# Fitting a minibinder to the ribonuclease P protein

A surface rich in lysine and arginine poses an awkward chemical problem. These side chains are flexible, charged and comfortable in water, so a binder must repay the cost of burying them while also fitting the nonpolar patches and exposed backbone nearby. The ribonuclease P protein component from Bacillota, part of the enzyme that trims precursor tRNA, presents such a surface.

Target sequence: MRMVNDMKYKDFETLRSNQEFKKVYNNKKSFANKNLIMYISENGTDTKRLGVSVSKKVGNSIVRHRLARLIREAFRLSTDCIPDGYDYVVVARASLKDKGFFETKESMIHLLKLHKLYKQD

Starting minibinder, 63 residues: QEEEDRRDDRYLSLANALRRRGEDRLAERVLRYFVRRHPEWLDVFEHFVAHVILAGAEPDIVQ

The two are predicted to dock like this:
């Protein structure tokens, strides 16, 4: 199966370390909805970064990687509407297990609006 | 369901406002009260306690 190559990487980086996640959590700015929790923190740069967390209570490795992929794809394809200068940690909730890309994207946009960070034309 | 979702957002917003003021114990009480009435949100409360209040838990990072 050949990937769709016209989907280009957008300008965002990945949070990878426990220290990076803990920094965002310690800023204490979060909202949650049915499917996701989103934490934010200003990062003092011109970039944006995404970290993804899925608890082992949500599912096995296959489920966790599927949900992480949904979150990363929703972020990547919405990046024009997501501000630079912030780190974002997105946590999948159990109800996301039965959802697809559109529900994931809708849930992410809702939280960006609650954080007052969603950009529109 | 939509009305309950809007109330859930307000409780989380209140908890965040209290945390910004350094009132972490009050924020915990607000979330605990909410979760007693809405146990489907227990995971959010547990995440908050584990990673924000106690700050000792390791993140479940997925690369």
């Amino acid at each position: 199966m050949r990937m769709v190559n016209d989907m280009k990487y957008k300008d965002f980086e990945t949070l990878r370390s426990n220290q990076e996640f803990k920094k965002v959590y310690n800023n204490k700015k979060s909202f949650a909805n049915k499917n996701l929790i989103m934490y934010i923190s200003e990062n003092g740069t011109d970039t944006k970064r995404l970290g993804v967390s899925v608890s082992k209570k949500v599912g096995n490795s296959i489920v966790r990687h599927r949900l992480a992929r949904l979150i990363r794809e929703a972020f990547r394809l919405s990046t024009d509407c997501i501000p630079d200068g912030y780190d974002y940690v997105v946590v999948a909730r159990a109800s996301l297990k039965d959802k697809g890309f559109f529900e994931t994207k809708e849930s992410m946009i809702h939280l960006l609006k609650l954080h007052k960070l969603y950009k529109q034309d | 369901q939509e009305e309950e979702d809007r109330r859930d957002d307000r409780y989380l917003s209140l908890a965040n406002a209290l945390r910004r003021r350094g009132e972490d114990r009050l924020a915990e009480r607000v979330l605990r009260y909410f979760v007693r009435r809405h146990p489907e949100w227990l995971d959010v409360f547990e995440h908050f306690v584990a990673h924000v209040i106690l700050a000792g838990a390791e993140p479940d990072i997925v690369q």

Every structure and every verdict on binding here is computed, not measured.

The binder meets the target with its first helix, its third helix and the loop leading into it, and an extended C-terminal tail. Each variant puts one mutation into the working design, meaning the best binder so far, and is compared with it.

## 1. R19D

Binder R19, on the first helix, rests against target K28. Replacing it with aspartate is predicted to diminish binding, and the starting sequence remains the working design.

The variant has no reliable bound arrangement, so contacts cannot explain the loss. An acid beside a lysine looks attractive, but aspartate is short, costly to dehydrate and a poor helix former, any of which might outweigh the attraction.

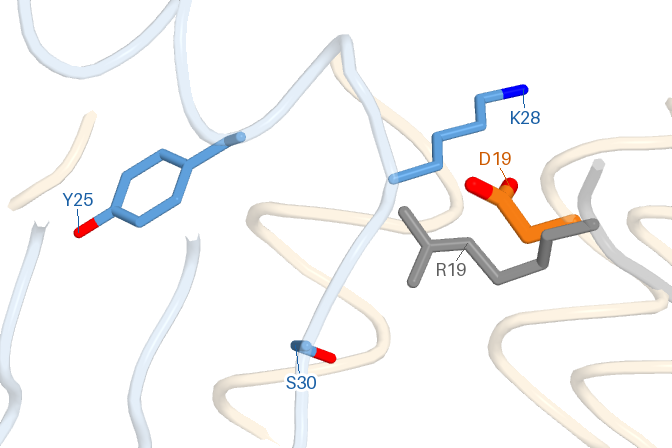
R19D laid onto the earlier pose, with the old side chain gray, the new one orange, and target Y25, K28 and S30 blue. Throughout, dashed lines are the polar contacts of just the one model drawn; the text counts only contacts that most of the models share.

## 2. D43I

On the binder's third helix, D43 forms a salt bridge with target R93. With isoleucine there, the modelled interaction gets weaker, so D43 stays.

The variant cannot be placed on the target with confidence. Isoleucine has no charge to offer an arginine, making loss of the salt bridge the likely cause.

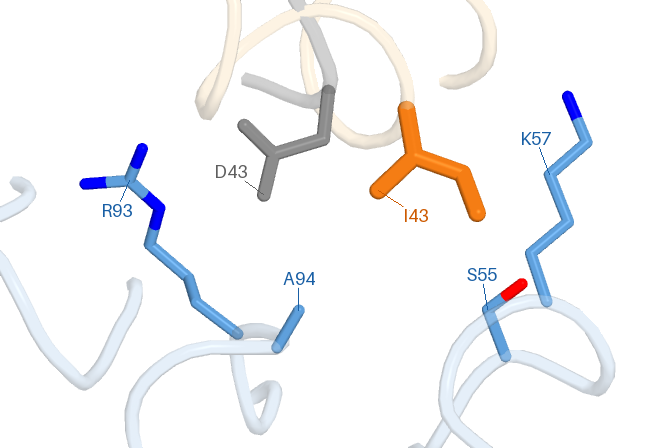
D43I laid onto the earlier pose, near target S55, K57, R93 and A94.

## 3. D60E

Tail residue D60 makes backbone hydrogen bonds to target S53 and V54 and lies against S55. Lengthening it to glutamate is predicted to diminish binding, and the mutation is dropped.

No dependable picture of the new contacts emerges. Since the charge is unchanged, side-chain length or backbone preference probably matters where the tail runs so close to the target.

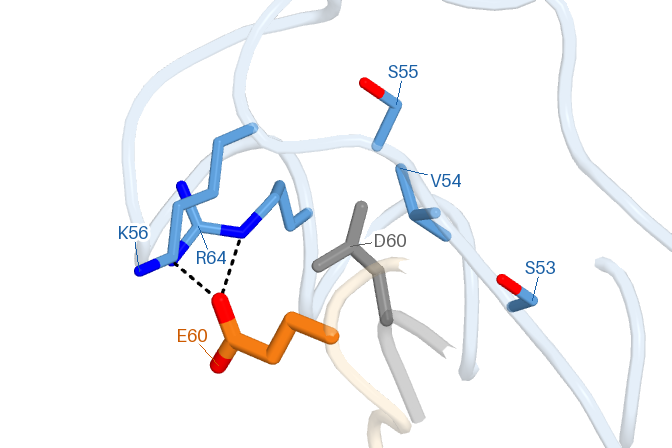
D60E beside target S53, V54, S55, K56 and R64.

## 4. E58T

Binder E58, earlier in the tail, hydrogen-bonds to target N18. Threonine leaves predicted binding about the same and is not adopted.

T58 only grazes target N18. The original hydrogen bond may be worth little, as is common when water can satisfy both partners.

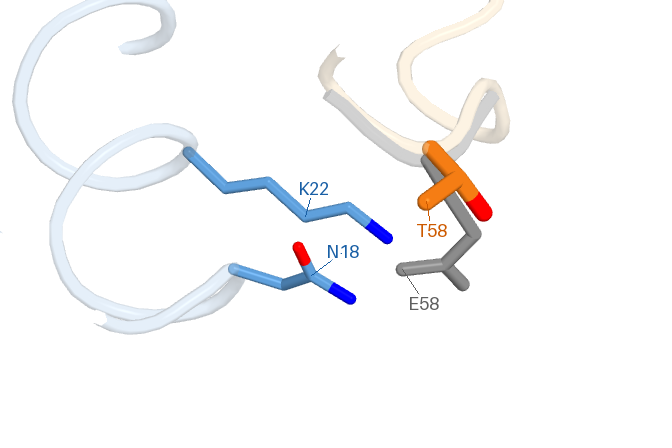
E58T with target N18 and K22.

## 5. D24P

D24 sits in the binder's second helix and has no lasting contact with the target. The modelled interaction is essentially unchanged by proline, and D24 is kept.

Proline also stays clear of the target. Elsewhere, binder L12 gains contact with target S30, and binder R20 hydrogen-bonds to the backbone of target K28, without evident net benefit.

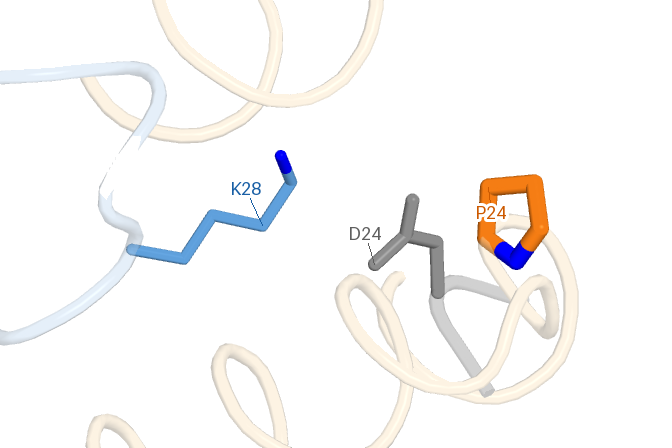
D24P shown with target K28.

## 6. D9N

From the first helix, binder D9 brushes target F31, A32, H110 and L114. Converting the acid to its amide is predicted to boost binding, and D9N enters the working design.

N9 settles against target F31 and hydrogen-bonds to the backbone of A32. Asparagine can donate a hydrogen bond where charged aspartate cannot, which plausibly explains the gain. Other contacts shift too: binder R20 engages target K28, while binder W41 loses its packing against target N33 and R93.

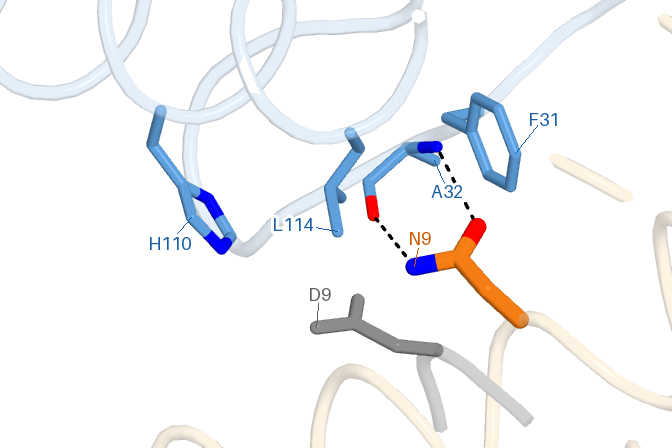
D9N among target F31, A32, H110 and L114.

## 7. N9Q

Binder N9, with its contacts to target F31 and the A32 backbone, now becomes glutamine. The modelled interaction gets weaker, so the working design keeps asparagine.

The resulting complex is too uncertain to interpret. Glutamine carries the same amide one methylene farther out, suggesting that this site needs a particular reach as well as a donor.

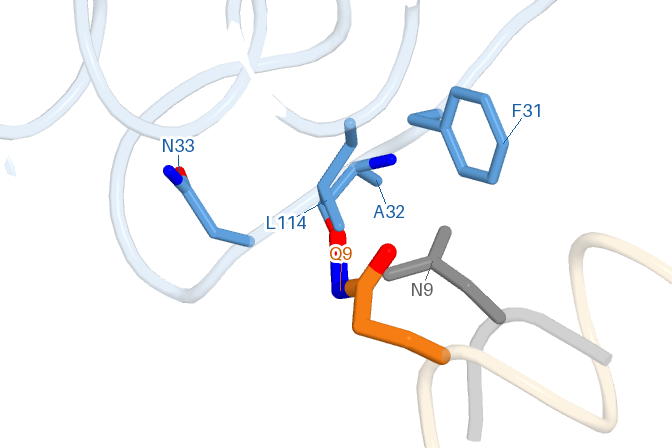
N9Q near target F31, A32, N33 and L114.

## 8. A55G

A55, in the loop after the binder's third helix, makes only glancing contact with target K22 and N26. Removing its methyl group is predicted to boost binding greatly, and A55G is carried forward alongside D9N.

G55 itself merely skims target K22. However, binder H47 gains a hydrogen bond to target Y25, and binder E58 now lies against target F21 and bonds to N18 through its own backbone. Some packing by binder H47 and P59 is lost. Glycine allows backbone angles that alanine resists, so it may let the helix and tail seat more comfortably together.

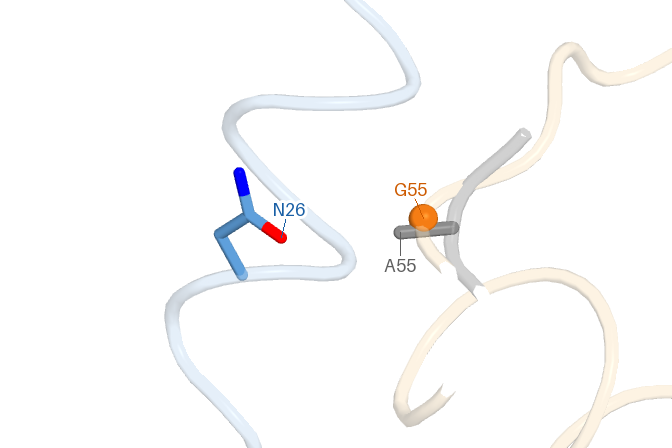
A55G with target N26.

## 9. R19A

Binder R19 still lies alongside target K28. When it is trimmed to alanine, the modelled interaction gets much stronger, and R19A joins the working design.

A19 hardly reaches target K28, but binder V52 now packs against that lysine and makes a backbone hydrogen bond to it. Binder H47 loses its bond to target Y25. Removing arginine probably relieves repulsion between positive charges and frees room for the lysine. Aspartate also removed that charge, in an earlier background, so being neutral and helix-friendly seems to matter as well.

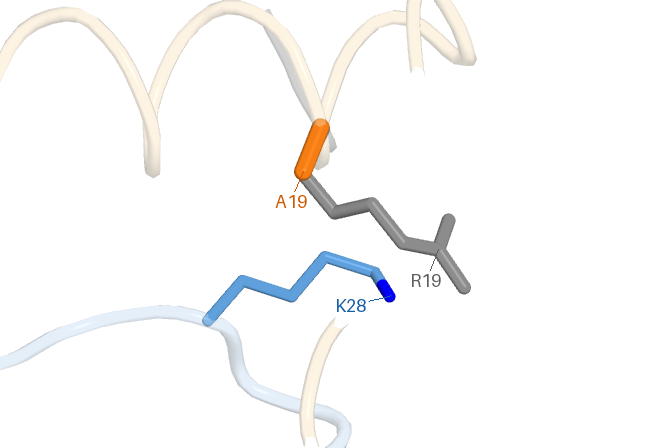
R19A beside target K28.

## 10. D5E

Near the start of the first helix, binder D5 leans on target H110. Glutamate makes no appreciable difference to predicted binding and is left out.

E5 has only faint contact with target N33, K34 and H110, suggesting that the original packing contributes little.

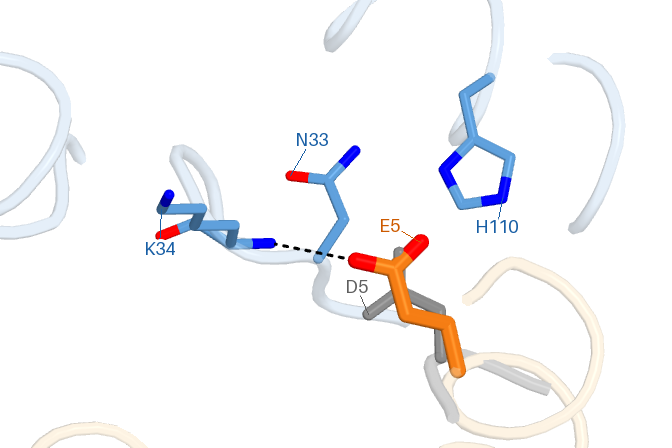
D5E near target N33, K34 and H110.

## 11. N9F

Here phenylalanine replaces binder N9, which touches target F31 and bonds to the A32 backbone. This is predicted to diminish binding, and N9 stays.

The ring rests on target L114 instead, and distant binder E58 loses contacts with target N18, F21 and Y25. Phenylalanine cannot supply the side-chain hydrogen bond. Taken with aspartate and glutamine, the result points to a preference for a short, neutral donor.

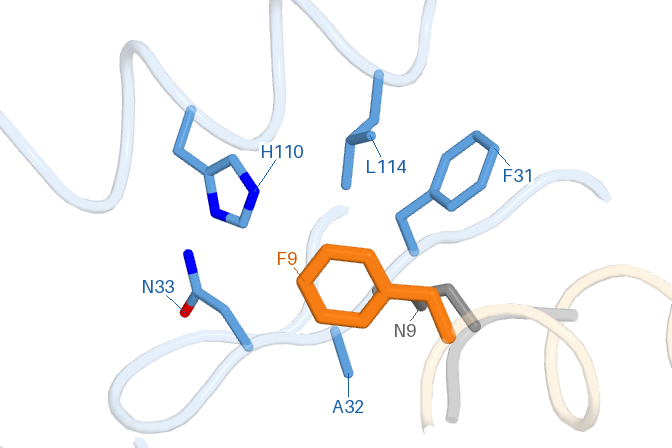
N9F among target F31, A32, N33, H110 and L114.

## 12. D8F

Binder D8, also on the first helix, has no consistent partner on the target. With phenylalanine, the modelled interaction gets stronger, and the working design takes up D8F.

F8 only brushes target A32, but binder W41 regains its packing against target N33 and R93, and binder H47 returns to target I37. The benefit may be indirect, with the ring supporting nearby side chains or the helix gaining from the loss of aspartate.

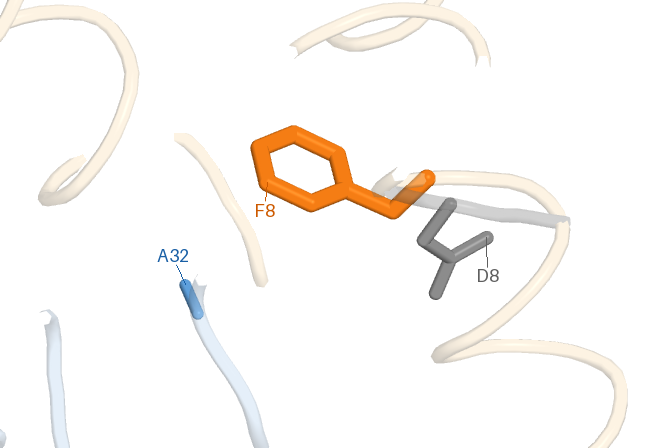
D8F with target A32.

## 13. N16L

First-helix residue N16 contacts target K28 and hydrogen-bonds to S30. Predicted binding holds roughly steady with leucine, so N16 is retained.

L16 lies across target K28, K29 and S30. Its broader packing may compensate for the missing hydrogen bond.

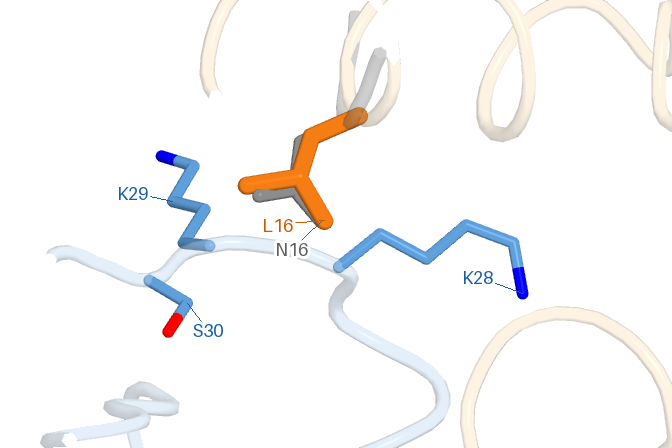
N16L beside target K28, K29 and S30.

## 14. Q63N

The binder's terminal Q63 lies against target R16, hydrogen-bonding to its side chain and backbone, and uses its own backbone to bond to target R72. Shortening it to asparagine leaves the modelled interaction about as strong, and Q63 stays.

N63 makes only slight contact with target L15, R16, H65 and R72. Bonds at a mobile chain end may be worth less than a static picture suggests.

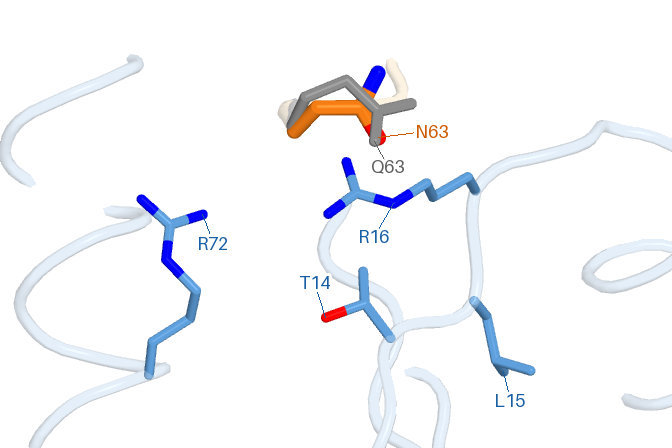
Q63N near target T14, L15, R16 and R72.

## 15. D5A

In the current working design, binder D5 rests on target N33. Alanine has little effect on predicted binding and is not carried forward.

A5 keeps that contact. With glutamate also tolerated, neither charge nor length appears important here.

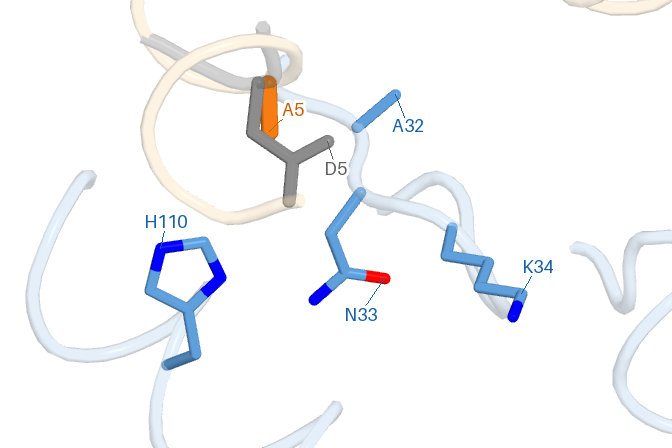
D5A with target A32, N33, K34 and H110.

## 16. R6E

R6, on the binder's first helix, makes no sustained target contact. Reversing its charge leaves predicted binding much as it was, and the working design is unchanged.

E6 finds no target partner either. Making the binder more negative seems insufficient in itself, even against a basic target.

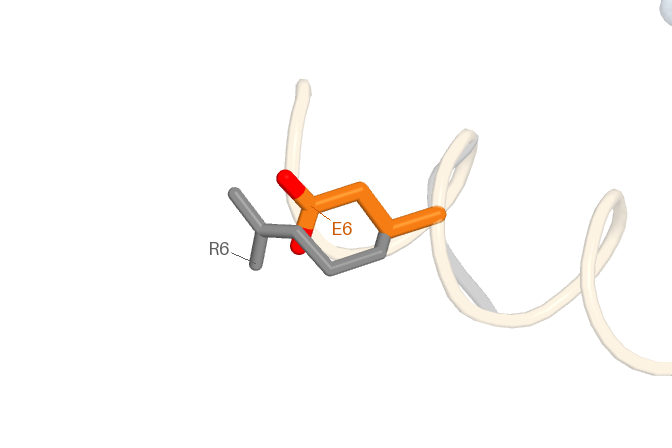
R6E, with no target residue close enough to be drawn.

## 17. V44W

Third-helix residue V44 nestles among target A32, I37 and R93. With tryptophan, the modelled interaction gets much weaker, so valine is kept.

Of those partners, W44 retains only I37. The large indole probably cannot fit a space suited to valine. A salt bridge from binder E46 to target K57 and a hydrogen bond from binder D43 to the backbone of target A94 appear, but do not make up the loss.

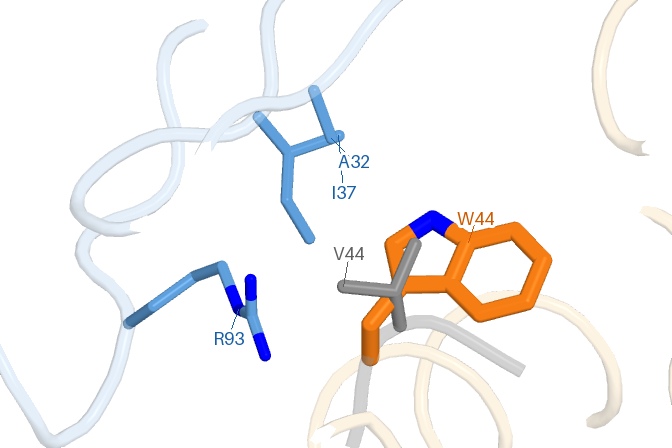
V44W among target A32, I37 and R93.

## What this target wants from a binder

The best design overall combines D8F/D9N/R19A/A55G. Its interface is modelled with confidence, and it is predicted to bind far better than the start.

Final sequence: QEEEDRRFNRYLSLANALARRGEDRLAERVLRYFVRRHPEWLDVFEHFVAHVILGGAEPDIVQ

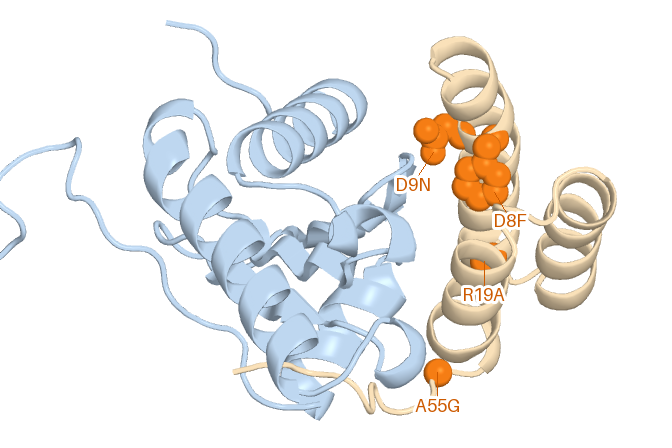
The final complex, with the target pale blue, the binder pale orange and the side chains that differ from the start as orange spheres.

On the binder's third helix, the predictions favor a compact nonpolar residue at 44 and an acid at 43 facing target R93. Binder H47 lies among target Y25, I37, Y39 and V91, although no mutation tests its importance. On the first helix, they favor asparagine at 9 to reach the target A32 backbone, a small neutral residue at 19 beside target K28, and phenylalanine over aspartate at 8.

In the tail, the modelled backbones of binder D60 and V62 pair with target V54 and V52, respectively. Predicted binding is better with glycine at 55 leading into this stretch and with the shorter acid at 60. Binder positions 5, 6, 16, 24, 58 and 63 tolerate the substitutions tried.

The predictions argue against great bulk at 44, longer side chains at 9 or 60, a nonpolar replacement for the acid at 43, and either arginine or aspartate at 19. On this basic surface they favor local fit over simply adding negative charge.